Interviewer: The starting design is an 81-residue minibinder: MEEIGAIKPKSKIPGAEFEIILIRKKGKLYLEVWYRLKGKKRGYQVPLNEKAIKVLSKLFTPEQIAEVLKELYEKLKEAEQ

Its target comes from the bacterial molybdopterin-guanine dinucleotide biosynthesis protein MobB / molybdopterin molybdenumtransferase: MTKTIPLLGFVAYSGTGKTTLLEKIIPLLNEKQIQVGLIKHAHHNFDIDIPGKDSYRLRKAGAQQVLIASNTRQALIIENQNIEKEPDLDQCLKSLQTDKLDLILVEGFKHAAYPKIEINRSDHPQPFIYPDDSNVIAVISDIELTLPKKLPSLNMNNPDEIIAFILSYIKAFK

Co-folded model of the target and the binder:
């Protein structure tokens, strides 16, 4: 129980291709027997429940929490009461069943202190994040970047290099 | 990689101090654009093509871009002598 699960974020400006990259990386991590959780900060209302389903109707009727369970999956929907408060990464972590995970990927929570990989593409140029965020531990790009020596540059078009970095990060997490 | 030269141009952004570094990597030219604004360091790295013009257009007026390109050309000319 004393083992903590490594967190690793991906930070980028909108439109940089973060989700597309994660869609490539997650299956490759699975191939390496890394069990992956994901936490995503959504800035707007969202709904993953389908109108007309019993769970949707009962939630809309006022059920504060709904758990849908089958032999293949579970879905928990929690209605937040304080809509003025932004979600807390630590609270999100408590909602995951982490005992079977090797890595938790984080999308968003830009201001929280946890290790992050920046994505910065020359074909969609935005300012680097790493000069103002000491939690950035690598930068992924479509070009070879010149970075401070403690900050690895990773090739967006070489997923094996990215996977190797992530595996090394997990291994260093004793 | 080879740093060809660096310049400190004026920009349209008040209070920002800029440094632009022209770099050669494997036969290709790149720009690093660095500046501080309200105490925060910001930067770009792009190939010296239309992507560099896109970045410069965010930060400089057309007249300033012309001066930036003139100064970078002089740095490149010095390095090739």
């Amino acid at each position: 129980m004393t083992k903590t699960i490594p967190l690793l974020g991906f930070v980028a400006y909108s439109g940089t291709g973060k989700t597309t990259l994660l869609e490539k990386i997650i299956p490759l991590l699975n191939e390496k027997q890394i069990q992956v959780g994901l936490i995503k900060h959504a800035h707007h209302n969202f709904d993953i429940d389908i109108p007309g389903k019993d769970s949707y109707r009962l939630r809309k009727a006022g059920a504060q929490q709904v758990l849908i369970a089958s032999n293949t999956r579970q879905a928990l929907i929690i209605e937040n009461q304080n809509i003025e408060k932004e979600p807390d990464l630590d609270q999100c972590l408590k909602s995951l069943q982490t005992d079977k995970l090797d890595l938790i990927l984080v999308e968003g929570f830009k201001h929280a202190a946890y290790p992050k990989i920046e994505i910065n593409r020359s074909d969609h140029p935005q300012p680097f994040i790493y000069p103002d965020d000491s939690n950035v531990i690598a930068v992924i790009s479509d070009i070879e970047l010149t970075l401070p020596k403690k900050l690895p540059s990773l090739n967006m078009n070489n997923p094996d290099e990215i996977i190797a970095f992530i595996l090394s990060y997990i291994k260093a997490f004793k | 990689m080879e740093e060809i030269g660096a310049i400190k141009p004026k920009s349209k952004i008040p209070g920002a101090e800029f440094e632009i570094i022209l770099i050669r990597k494997k036969g290709k030219l790149y720009l690093e654009v660095w500046y501080r604004l309200k105490g925060k360091k910001r930067g770009y790295q792009v190939p010296l093509n239309e992507k560099a013009i896109k970045v410069l257009s965010k930060l400089f007026t057309p007249e300033q871009i012309a001066e930036v390109l003139k100064e970078l050309y002089e740095k490149l000319k010095e390095a090739e002598q």

How does the design sit?

Designer: Every structure and binding effect here is a prediction, not an experimental finding. The binder's fourth strand lies along target loops, its G43 sharing a backbone hydrogen bond with target F128. Its first helix meets target S122, D123 and P125, while neighbouring strands reach target I143, E144 and T146. This design is our first reference, the running best against which mutants are compared.

Interviewer: What about Y44V, in the fourth strand? The tyrosine rests against target P125, Q126 and P127.

Designer: Predicted binding is greatly reduced, and no reliable pose emerges. Aromatic rings pair well with prolines, and valine probably cannot cover that stretch.

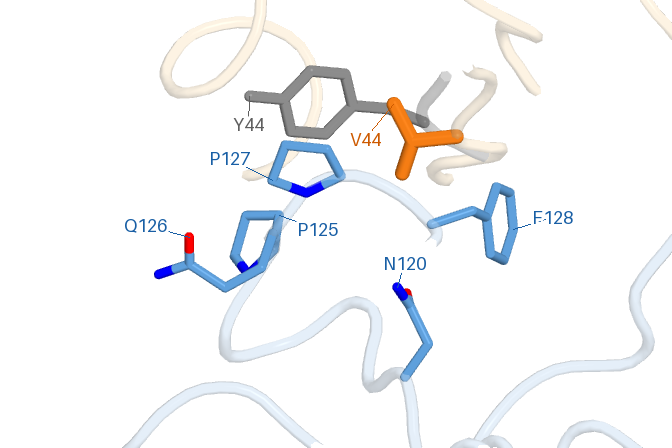
Y44V overlaid on the reference pose near target P125, Q126 and P127, with the old side chain gray, the new orange and target residues blue. Dashes in these pictures mark polar contacts in a single prediction; only those that persist from model to model count as bonds in the text.

Interviewer: And P47N, where that strand touches target I143?

Designer: It is expected to hurt. The binder's placement becomes uncertain; proline's nonpolar ring may suit isoleucine better than a polar amide does.

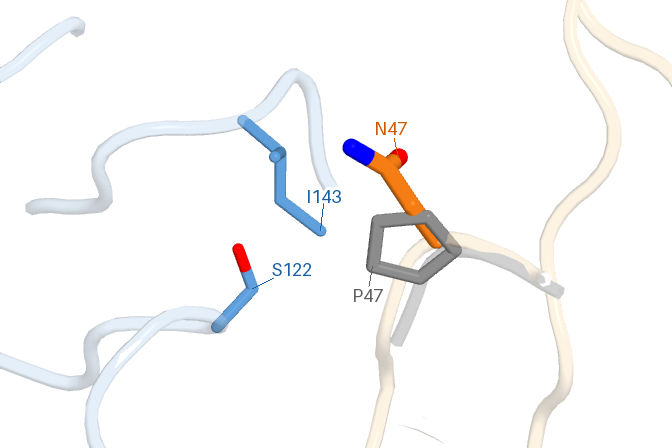
P47N with target S122 and I143.

Interviewer: What if Y44I puts isoleucine against the target's two prolines?

Designer: That is predicted to be very damaging, with no dependable pose. Hydrophobicity alone apparently cannot replace the broad ring.

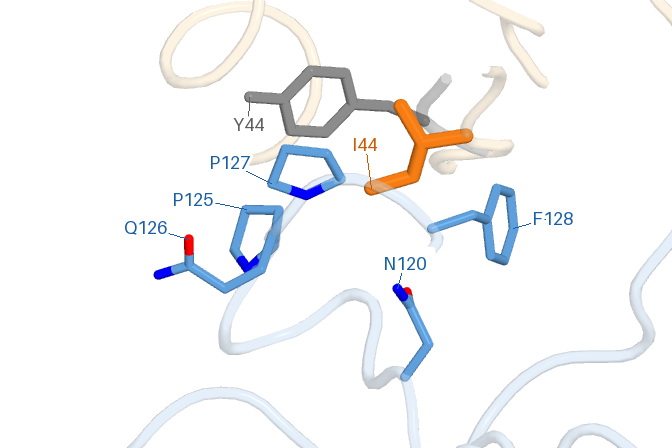
Y44I overlaid on the reference pose near target P125, Q126 and P127.

Interviewer: One mutant combines A6S in the first strand with L37E in the third. Neither original residue keeps contact with the target.

Designer: Predicted binding is improved, and this becomes the reference. Neither new residue makes a lasting contact either, so the interface doesn't explain the gain, and neither change can be credited alone.

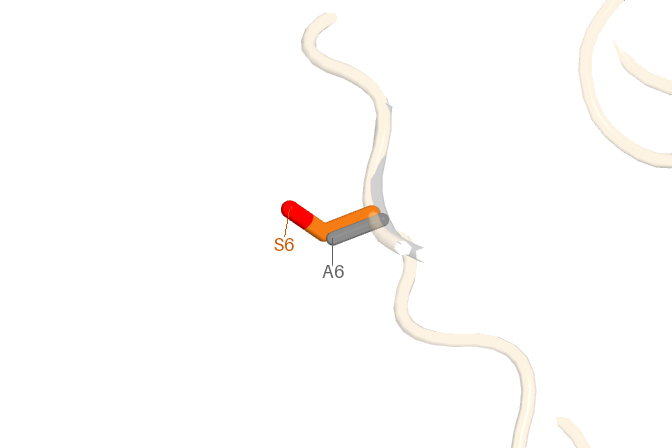
A6S, with no target residue near enough to draw.

Interviewer: What about I23L in the second strand, also without a consistent contact?

Designer: It is predicted to be advantageous and joins the reference. Leucine just brushes target T146. Its different branching may fit better, though so faint a contact explains little.

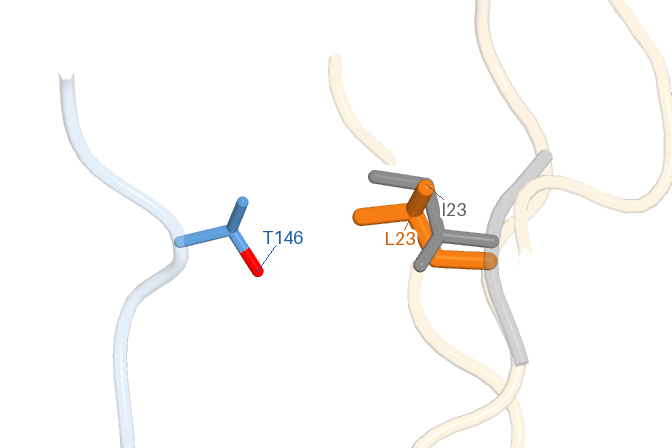
I23L with target T146.

Interviewer: Binder Q45 lies against target F128, L145 and T146, hydrogen-bonding to the T146 backbone. What does Q45Y do?

Designer: It is expected to hurt badly, leaving the pose unresolved. A bulky ring probably cannot reproduce glutamine's fit and hydrogen bond.

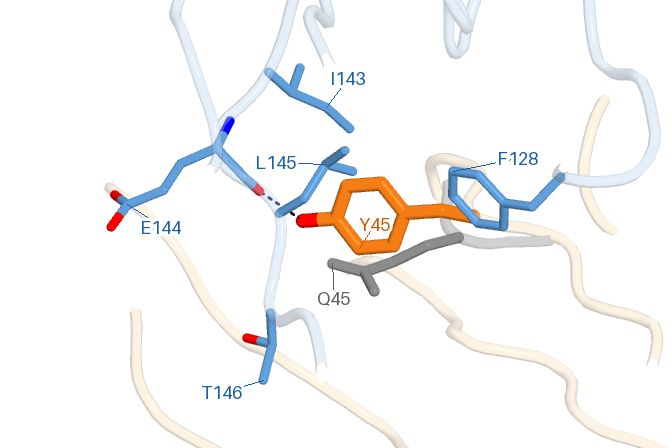
Q45Y with target F128, L145 and T146.

Interviewer: And M1Q? That terminal methionine only grazes target T146.

Designer: Predicted binding is sharply reduced. There is no trustworthy pose, and the old contact seems too slight to explain why.

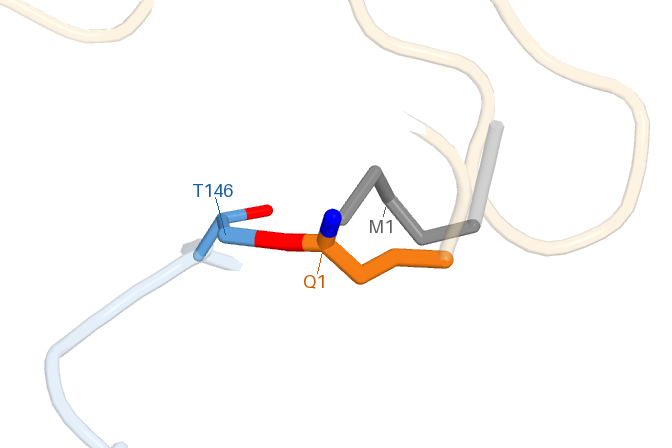
M1Q with target T146.

Interviewer: Suppose L23M, beside target T146, comes with Y44R, against target P125 to P127.

Designer: The pair is predicted to be highly damaging, and its contacts are uncertain. Losing the ring would fit the other position 44 mutants, but L23M may contribute.

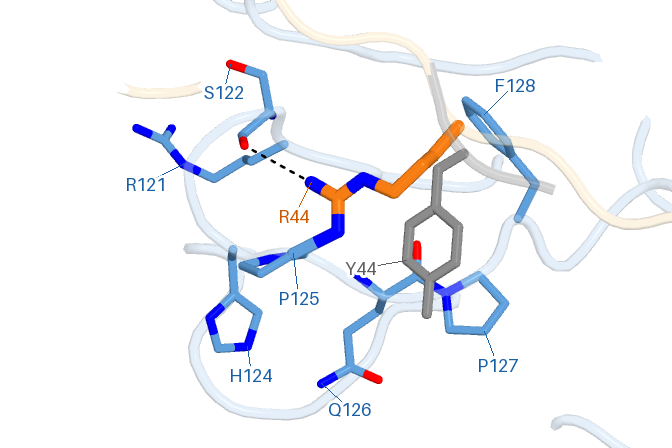
Y44R with target P125, Q126, P127 and F128.

Interviewer: Q45N shortens the side chain that bonds to the target's T146 backbone. How does it fare?

Designer: Predicted binding is much reduced, without a settled pose. With both tyrosine and asparagine disfavored, the site seems to need glutamine's particular reach and shape.

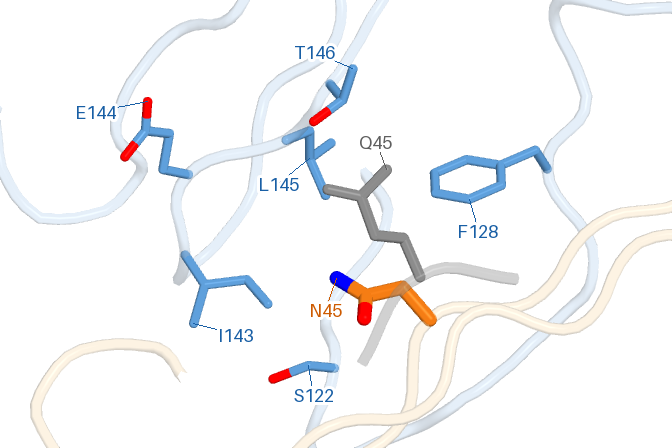
Q45N with target F128, L145 and T146.

Interviewer: In the first helix, binder K51 leans against target S122 and D123. What about K51I?

Designer: It is predicted to be tolerated, with no clear gain, so the reference keeps lysine. Isoleucine retains both contacts and adds target P125, but extra nonpolar contact here seems to offer little.

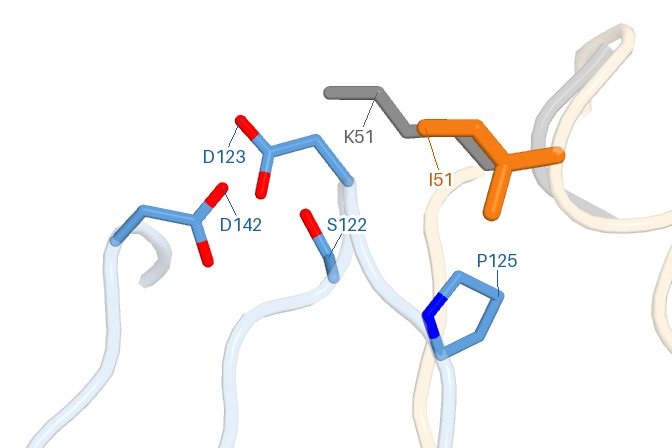
K51I with target S122, D123 and P125.

Interviewer: And K26I with Y30V? The loop lysine forms a salt bridge with target E144, and the third-strand tyrosine touches target I143.

Designer: Together they are expected to hurt severely. Isoleucine only skims E144 and cannot pair with its charge, while valine has no lasting target contact. Either loss could be responsible.

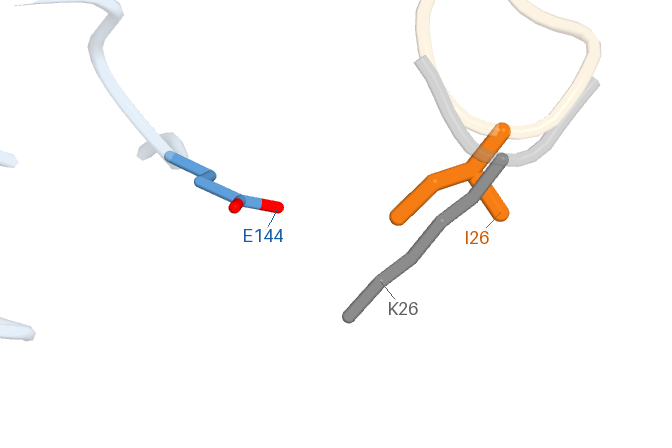
K26I with target E144.

Interviewer: What does P47K do at the proline beside target I143?

Designer: It is predicted to be strongly damaging, and the binder cannot be placed reliably. As with asparagine, a polar, more flexible residue may be a poor substitute for the compact ring.

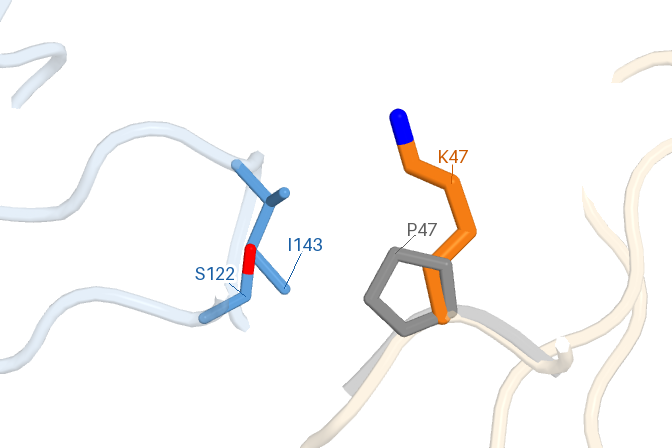
P47K overlaid on the reference pose near target S122 and I143.

Interviewer: Take W34Y with V46L. The third-strand tryptophan meets target F128 and P131; the fourth-strand valine meets target S122.

Designer: Predicted binding is greatly reduced, and the pose is unclear. Tyrosine may cover less of that nonpolar patch, or leucine may crowd its neighbours; this mutant cannot separate the two.

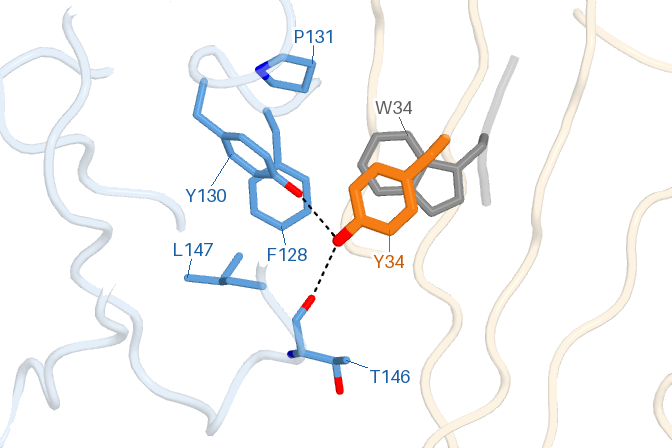
W34Y with target F128, Y130 and P131.

Interviewer: How about I21Q, at a second-strand position with no persistent target contact?

Designer: Predicted binding is essentially unchanged, and the reference stays. Glutamine doesn't engage the target either, which may be why.

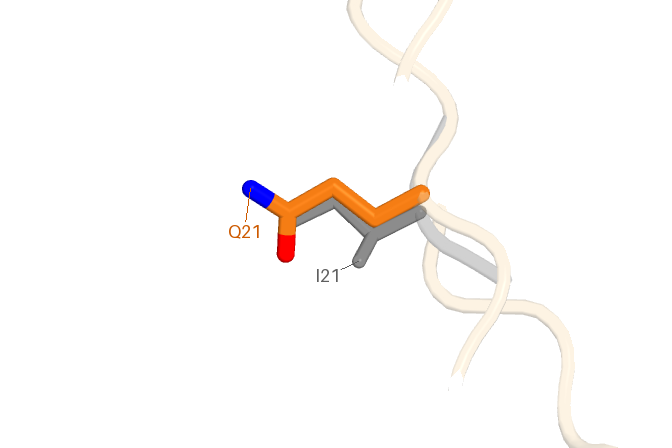
I21Q, with no target residue near enough to draw.

Interviewer: In that strand, binder K25 hydrogen-bonds to target T146 and the E144 backbone. What happens with K25Y?

Designer: It is expected to hurt considerably. Tyrosine lies against target I143 and E144 without either bond. Elsewhere, binder M1 gains contact and a backbone hydrogen bond with target E144, and binder Y30 reaches target S122. But binder K26 loses its salt bridge, K41 its backbone hydrogen bond to target D132, and R42 its contact with target P127. The new contacts apparently cannot make up for the disrupted polar network.

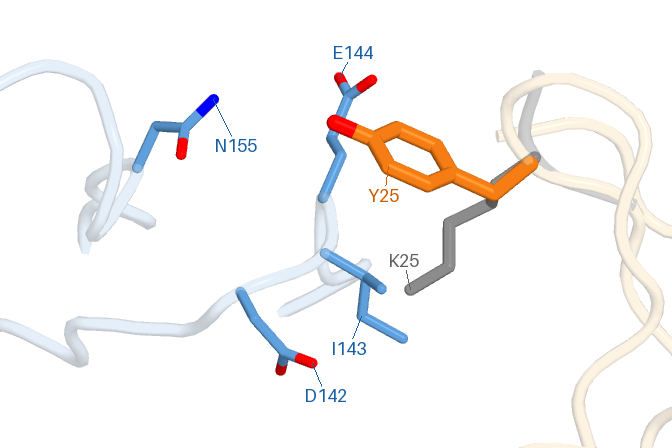
K25Y near target I143 and E144, with the earlier binder overlaid on the new pose.

Interviewer: What about K51S, replacing the lysine against target S122 and D123?

Designer: That change is expected to help, and it enters the reference. Serine hydrogen-bonds to the backbone of target S122, which binder P47 now touches too. A short hydroxyl side chain may allow a closer fit than lysine or isoleucine.

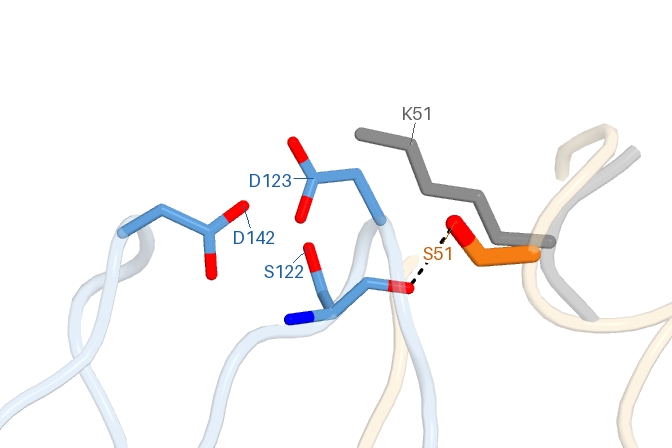
K51S with target S122, D123 and D142.

Interviewer: And S11G, at a loop position that holds no target contact?

Designer: It is predicted to be tolerated, but brings no clear benefit and isn't kept. Glycine likewise makes no regular contact, so any added flexibility probably matters little.

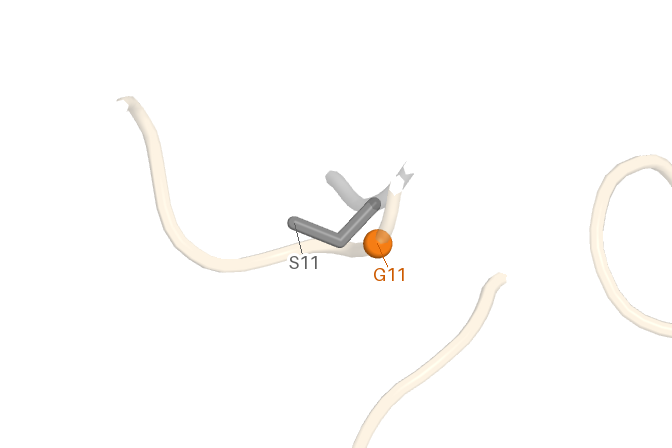
S11G, with no target residue near enough to draw.

Interviewer: Which design comes out best overall?

Designer: The one carrying A6S, I23L, L37E and K51S. Its predicted binding is greatly improved over the start, and its interface is modelled with confidence. Its sequence is: MEEIGSIKPKSKIPGAEFEIILLRKKGKLYLEVWYREKGKKRGYQVPLNESAIKVLSKLFTPEQIAEVLKELYEKLKEAEQ

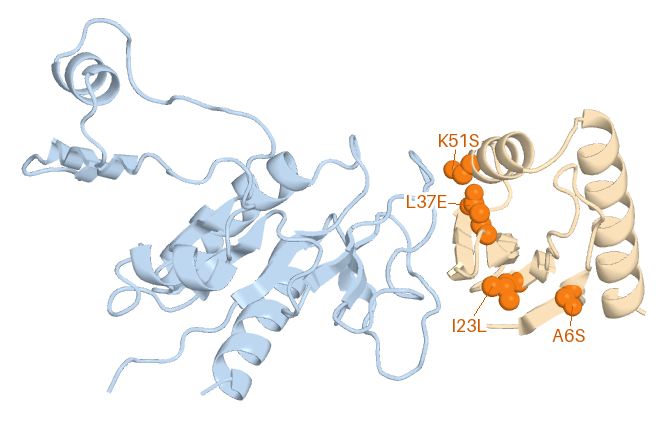
The final complex, with the target pale blue, the binder pale orange and side chains that differ from the start as orange spheres.

Interviewer: So what does this target want from a binder?

Designer: The predictions favor a strand bonded to the backbone of target F128, with closely fitted side chains: binder Y44's ring across target P125 to P127, Q45's long amide reaching the target's T146 backbone, and compact P47 against target I143. They also favor a hydrogen-bonding lysine at binder position 25 and a small serine at 51, bonded to target S122.

Binder K26's positive charge beside target E144, the aromatics Y30 and W34, and V46 look worth keeping, though their evidence comes only from paired changes. So do M1, L23 and the S6 and E37 pair, for reasons the contacts leave unclear. Binder positions 11 and 21 appear more forgiving. The predictions argue against removing the ring at 44, shortening or enlarging 45, putting polar residues at 47, or trading the hydrogen bonds at 25 for aromatic bulk.